# Design review: a helical minibinder against a bacterial transporter

The target was a bacterial transporter, or possibly one domain of it, and the binder was an 85-residue helical miniprotein.

Target sequence: MKALSLLFLALTLAAPARAWQPGDHELLTMPTAWTMDQGSSYFTDYELFFLNYSYGVTPRTHVGVFTMFPIVSEFINTVSLGVKQNWLDGEKVDGALWGTYTPDGGMFTLGNVFSIGEPSKSLHVGACAVMGLNDSNNHTEWVGMVGYRGDLSEKGSLLFEYYNSSSMLDDGFNGMVNLGYRFRLQTVSVDFGGIRPLADTGDLLFVPYLKATLYFGGNP

Starting binder sequence: MKRFAGIFDDAFVYLIRIAKKRGNKEAAEALKKGRKEFLKAFNVPIDEEREDKEPTKEDLRKVIYAHQVHKPFFKALMGYIMLNN

The site lay largely across the target's strands. It included an aromatic patch (Tyr46, Phe49, Phe50, Phe66), a nonpolar patch (Met176, Ile195, Pro197, Val207) and a region of threonines and methionines (Met68, Thr78, Thr102, Met107). Target Glu74, Asp104, Glu141, Asp170 and Asp171 supplied negative charge. The binder met this surface mainly with helices 1, 4 and 5.

All structures and binding effects described here came from computational prediction, with no laboratory measurement. Each round modified the incumbent, the best design up to that point, and was compared with it.

## Round 1: Leu60Lys

The model suggested that Leu60Lys enhanced recognition of the target. In helix 4, leucine had rested against target loop residue Asn77. Lysine kept that contact and added a salt bridge to target Asp104, probably because its long hydrocarbon stem could still pack while its charged tip reached the acid. The variant became the incumbent.

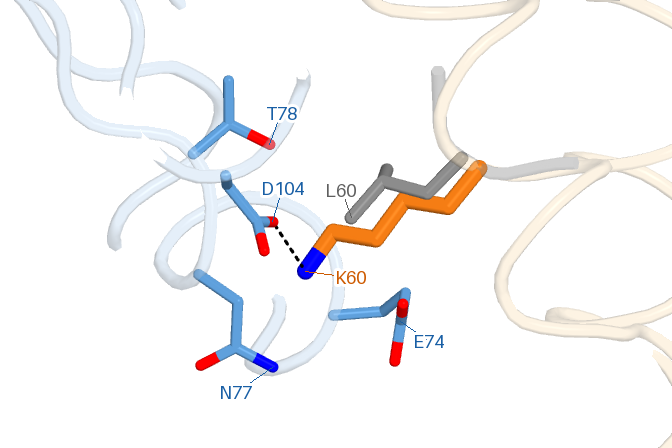
Leu60Lys is shown with target Glu74, Asn77 and Asp104, with the old side chain in gray, the new one in orange and target residues in blue. Throughout, dashed lines are the polar contacts of just the one model drawn; the discussion ignores those that don't recur across predictions.

## Round 2: Ile64Asn

With the incumbent as the baseline, Ile64Asn lowered predicted affinity. The helix 4 isoleucine had fitted against target Thr78, Thr102, Asp104 and Met107, whereas asparagine only grazed them. A polar amide was apparently a poor substitute for a branched hydrocarbon beside methionine and threonine methyl groups. Ile64 stayed.

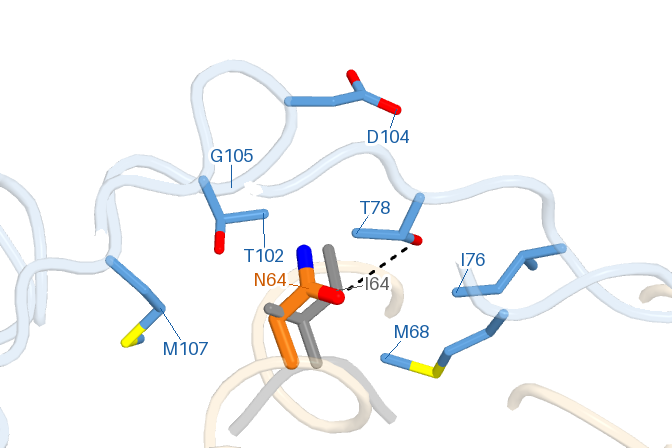
Ile64Asn is shown with target Thr78, Thr102, Asp104 and Met107.

## Round 3: Ile18Met + Tyr65Lys + Lys75Ile

The modelled interaction of the Ile18Met + Tyr65Lys + Lys75Ile variant gained strength over the incumbent. In helix 1, Met18 touched target Glu74 as isoleucine had. In helix 4, Lys65 preserved the tyrosine's contact with target Met107 and added a salt bridge to target Glu141. In helix 5, Ile75 remained against target Tyr46 and Phe50 but no longer reached Phe66.

Placing a positive charge beside an acid and removing one from an aromatic patch could both have helped, although the round did not separate the contributions. All three replacements were carried forward.

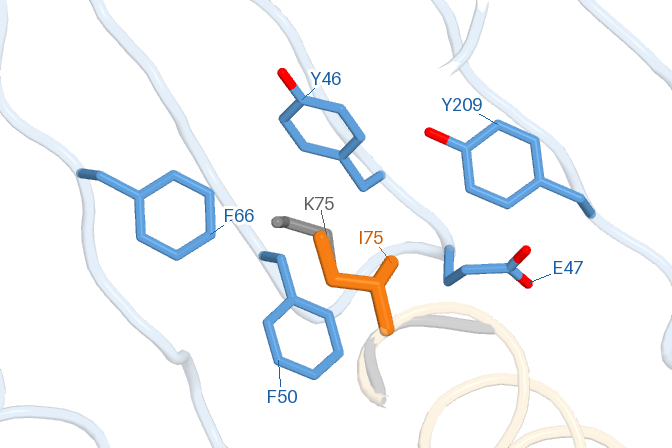
Lys75Ile is shown with target Tyr46, Phe50 and Phe66.

## Round 4: Leu31Met + Val63Ala + Phe74Leu

Binding after Leu31Met + Val63Ala + Phe74Leu was predicted to be weaker. Met31 in helix 2 picked up target Phe75, and Ala63 in helix 4 touched target Ile76 in place of Met68. In helix 5, Phe74 had lain against target Phe50 and Met68, but leucine found no consistent partner. Reduced coverage of target Met68 and Phe50 was a plausible cause, though no single replacement could be blamed. None was kept.

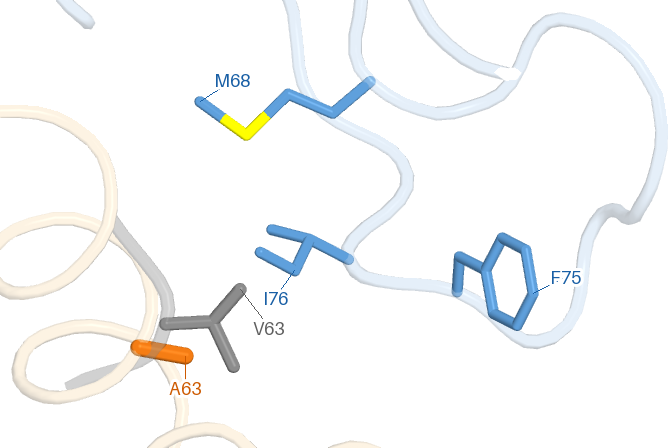
Val63Ala is shown with target Met68, Phe75 and Ile76.

## Round 5: Tyr14Arg

Judged against the incumbent, the Tyr14Arg variant's predicted hold on the target was looser. The helix 1 tyrosine had only brushed target Glu74, and arginine made no lasting contact. Elsewhere, binder Met18 left target Glu74 and binder Lys65 lost its salt bridge to target Glu141, so the effect may have been indirect. Tyr14 was retained.

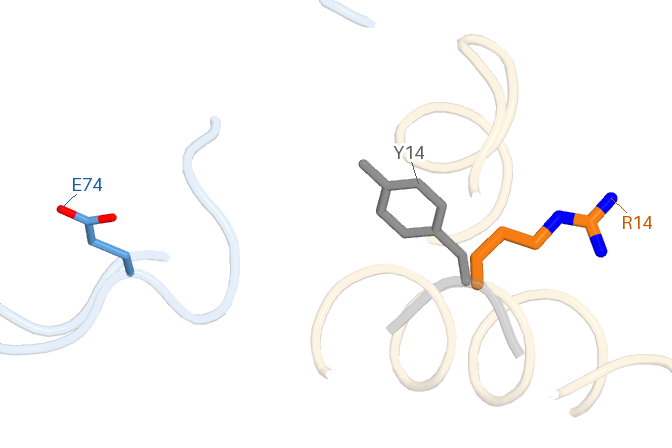
Tyr14Arg is shown with target Glu74.

## Round 6: Ile64Asn

The model suggested that Ile64Asn, repeated on the newer incumbent, greatly hindered recognition. This time asparagine formed a hydrogen bond to the backbone of target Asp104, but again gave up the isoleucine's packing against target Thr102 and Met107. Binder Lys65 also lost its salt bridge. Taken with round 2, this implied that nonpolar fit mattered more here than a hydrogen bond, and the replacement was dropped.

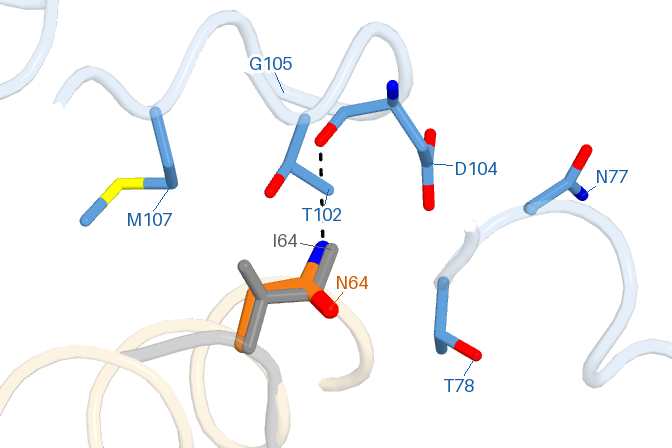
Ile64Asn is shown with target Thr102, Asp104 and Met107.

## Round 7: Arg3Lys + Ala27Leu

Relative to the incumbent, Arg3Lys + Ala27Leu lowered computed affinity. Arg3 in helix 1 had formed salt bridges with target Glu141 and Asp170, and lysine kept only the Asp170 bridge. Arginine's broad guanidinium group probably spanned these acids better than a compact amine. Leu27 in helix 2 merely skimmed target Val72 and Glu74, where alanine had no regular contact, but it may have shared in the loss. Neither was adopted.

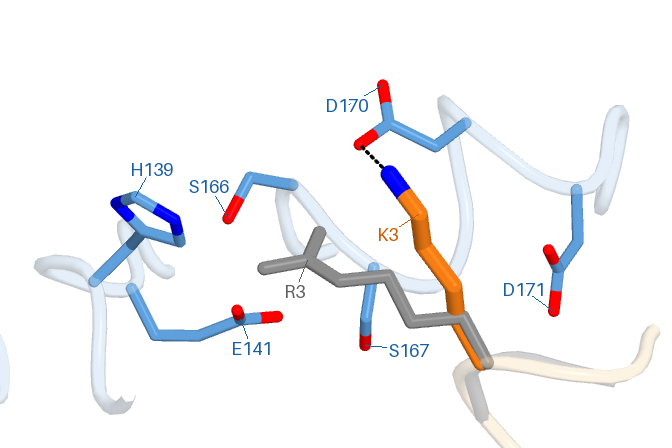
Arg3Lys is shown with target Glu141, Ser167, Asp170 and Asp171.

## Round 8: Leu77Ala

The Leu77Ala variant's modelled interaction lost considerable strength against the incumbent. Both side chains at this helix 5 position made only glancing contact with target Val207, so their direct contacts did not explain the result. Leucine may have supported the binder's own fold or the placement of the helix. Leu77 remained.

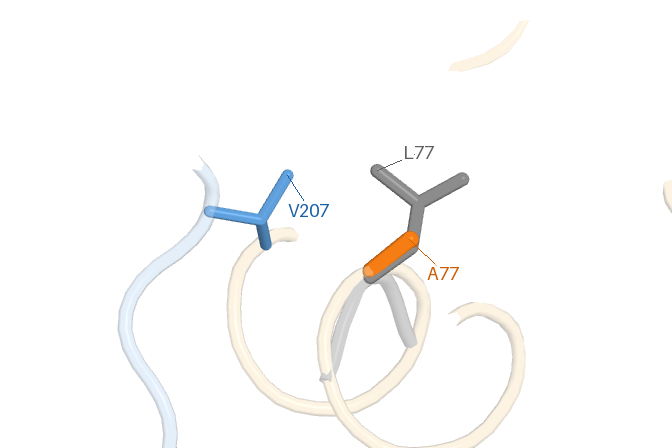
Leu77Ala is shown with target Val207.

## Round 9: Phe73Leu

Predicted binding after Phe73Leu was about the same. In helix 5, leucine preserved the contacts with target Met176, Ile195 and Val207, while the contact with Pro197 and a backbone hydrogen bond to target Tyr163 disappeared. This nonpolar patch seemed to accept a sizeable aliphatic side chain in place of a ring. With no clear gain, the incumbent kept Phe73.

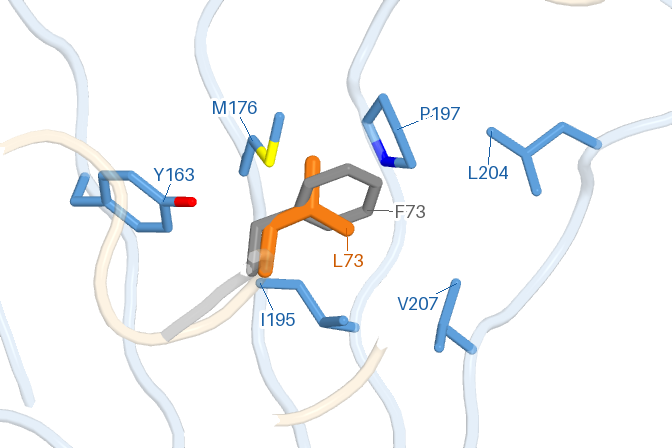
Phe73Leu is shown with target Met176, Ile195, Pro197 and Val207.

## Round 10: Lys65Phe + Ile75Leu

Compared with the incumbent, the Lys65Phe + Ile75Leu variant had a far looser predicted hold. Binder Phe65 lay against target Met107, Val130 and Glu141, but its uncharged ring could not reproduce the lysine's salt bridge. Binder Leu75 met target Tyr46 and Phe50 just as isoleucine had. The missing charge pair was the more visible explanation, although leucine's different shape could also have mattered. Both were discarded.

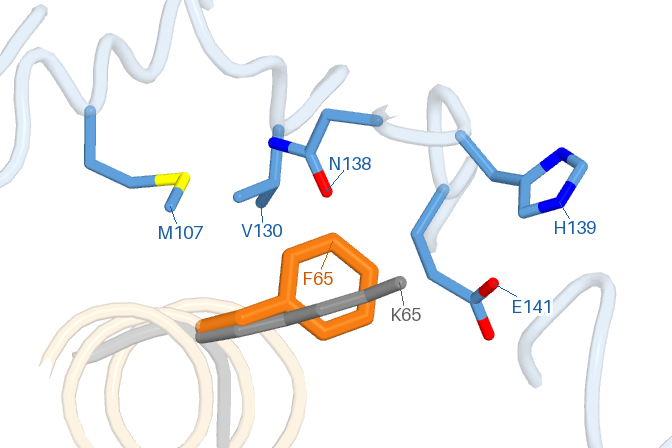
Lys65Phe is shown with target Met107, Val130 and Glu141.

## Round 11: Val63Arg

The model indicated that Val63Arg severely hindered recognition. The helix 4 valine had sat against target Met68, whereas arginine made only marginal contact with target Met68, Asn77 and Thr78. Binder Gln68 also lost its hydrogen bond to target Thr100. A long, charged side chain probably fitted poorly into a place suited to compact nonpolar packing. Val63 stayed.

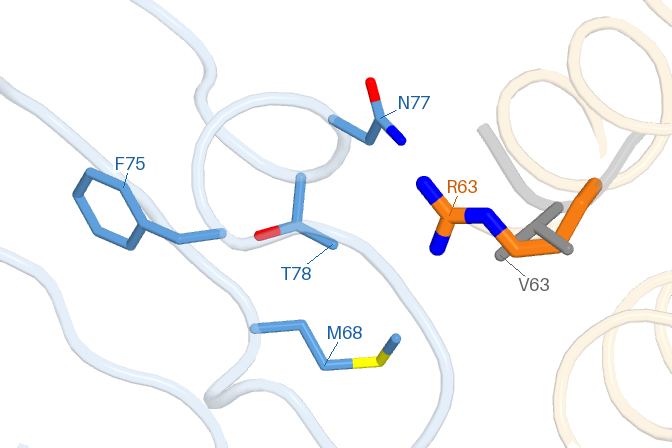
Val63Arg is shown with target Met68, Asn77 and Thr78.

## Round 12: Arg3Gln

Against the incumbent baseline, Arg3Gln sharply lowered predicted affinity. Glutamine retained the backbone hydrogen bond to target Asp171, but lost the salt bridges to target Glu141 and Asp170 and the packing against Ser167. This isolated replacement pointed to a need for positive charge, consistent with the milder loss in round 7, where lysine still paired with Asp170. Arg3 was retained.

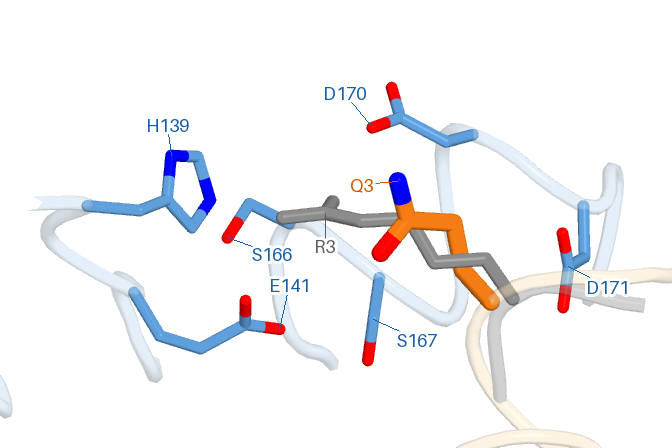
Arg3Gln is shown with target Glu141, Ser167, Asp170 and Asp171.

## Round 13: Ile75Ala

The computed interaction of the Ile75Ala variant lost a great deal of strength against the incumbent. Alanine still touched target Phe50 but no longer reached Tyr46. Binder Phe74 and Leu83 also lost contact with target Met68 and Phe49, respectively. The aromatic patch appeared to need more nonpolar bulk than a methyl group offered, and Ile75 remained.

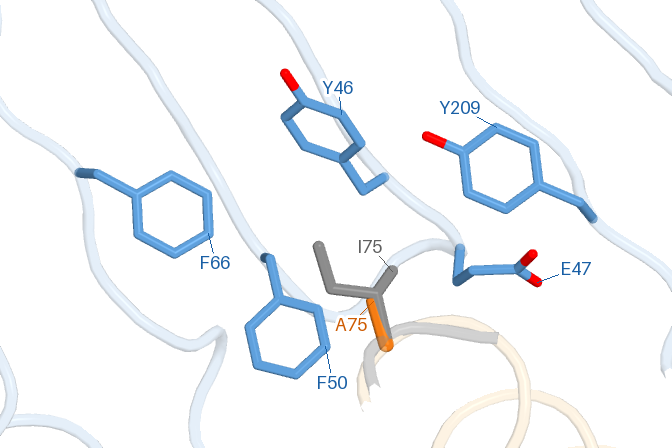
Ile75Ala is shown with target Tyr46, Phe50 and Phe66.

## Round 14: Pro72Ile + Ala76Ser

Binding after Pro72Ile + Ala76Ser was predicted to be much weaker. Near the start of helix 5, Pro72 had rested against target Thr29 and Tyr163. Isoleucine kept Thr29 and added target Tyr46, Ile195 and Tyr209, but lost Tyr163. Binder Ser76 touched target Tyr209 in place of the alanine's partners, Ile195 and Val207.

Proline's rigid ring may have positioned the helix, and a hydroxyl may have been unfavorable beside nonpolar residues. The effects were not separated, and neither replacement was kept.

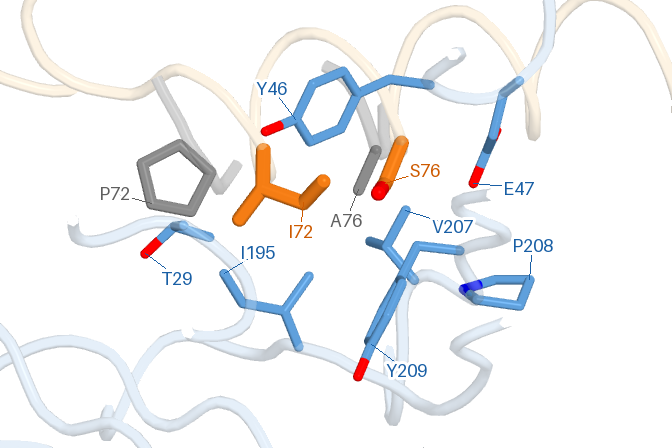
Pro72Ile + Ala76Ser is shown with target Thr29, Tyr46, Ile195, Val207 and Tyr209.

## Round 15: Tyr14Lys + Pro72His

Judged against the incumbent, the Tyr14Lys + Pro72His variant's modelled hold was much looser. Binder His72 formed hydrogen bonds to target Tyr209 and the Thr29 backbone and touched Tyr46, but like isoleucine it lost Tyr163. Binder Lys14 lacked even the tyrosine's faint contact with target Glu74, and the salt bridge from binder Lys65 to target Glu141 vanished, as it had with Tyr14Arg. Either replacement could have been responsible, and both were dropped.

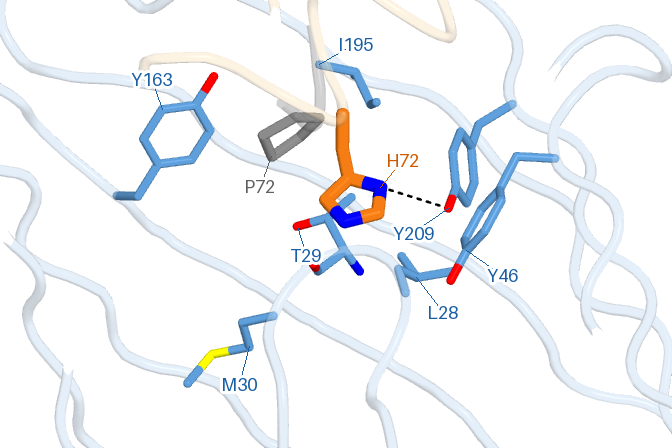
Pro72His is shown with target Thr29, Tyr46, Tyr163 and Tyr209.

## Round 16: Arg61Gly + His67Tyr

The model suggested that Arg61Gly + His67Tyr enhanced recognition of the target. In helix 4, Tyr67 kept the histidine's contacts with target Phe66 and Met68 and extended to Phe50. Binder Gly61 made only faint contact with target Gly105, against which arginine had rested. Elsewhere, binder Arg3 gained a hydrogen bond to target His139, while salt bridges to target Glu74 were lost.

The larger ring plausibly covered the aromatic patch better, but a contribution from glycine could not be excluded. Both replacements were carried forward.

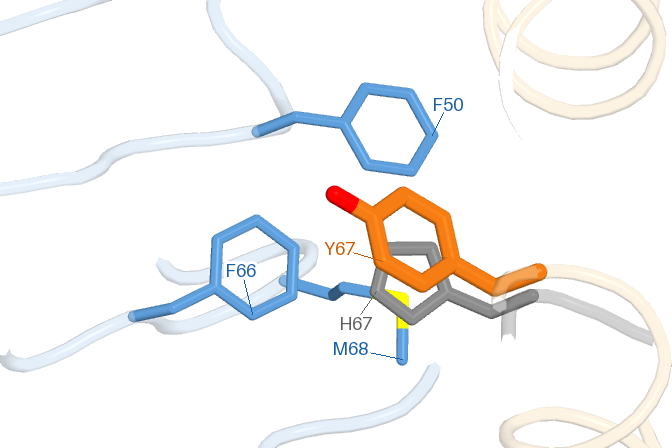
His67Tyr is shown with target Phe50, Phe66 and Met68.

## The final design

The round 16 variant was the best overall, carrying Ile18Met + Leu60Lys + Arg61Gly + Tyr65Lys + His67Tyr + Lys75Ile. It was predicted to bind far better than the starting design, and its interface was modelled with confidence.

Final binder sequence: MKRFAGIFDDAFVYLIRMAKKRGNKEAAEALKKGRKEFLKAFNVPIDEEREDKEPTKEDKGKVIKAYQVHKPFFIALMGYIMLNN

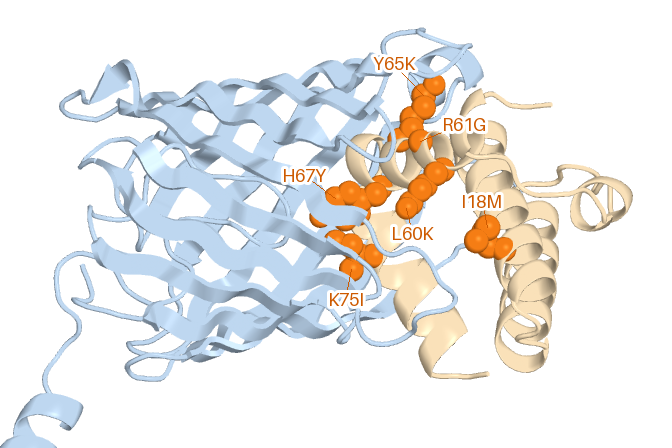
The final complex is shown with the target in pale blue, the binder in pale orange and the side chains that differ from the start as orange spheres.

## What this target wants from a binder

The predictions favored positive charges placed where they could pair with particular target acids: binder Arg3 with Glu141 and Asp170, binder Lys60 with Asp104, and binder Lys65 with Glu141. Single replacements supported the first two, while Lys65 was tested only in combinations. Salt bridges to target Glu74 seemed less important, since the final design lacked them.

Elsewhere the predictions favored close nonpolar fit. That meant valine at binder position 63, isoleucine at 64 against target Thr102 and Met107, and a bulky residue such as isoleucine at 75 against target Tyr46 and Phe50. Binder position 73 accepted phenylalanine or leucine. Combined replacements gave more tentative support to binder Tyr67, Pro72, Phe74 and Ala76. Binder Phe4, Gln68 and His70 contacted the target in both the starting and final designs but were never varied.

The predictions argued against neutralizing binder position 3, putting arginine at 63 or asparagine at 64, and shrinking 75 to alanine, and a new hydrogen bond did not make up for lost packing at 64. They also favored keeping binder Tyr14 and Leu77, even though both made little direct contact with the target.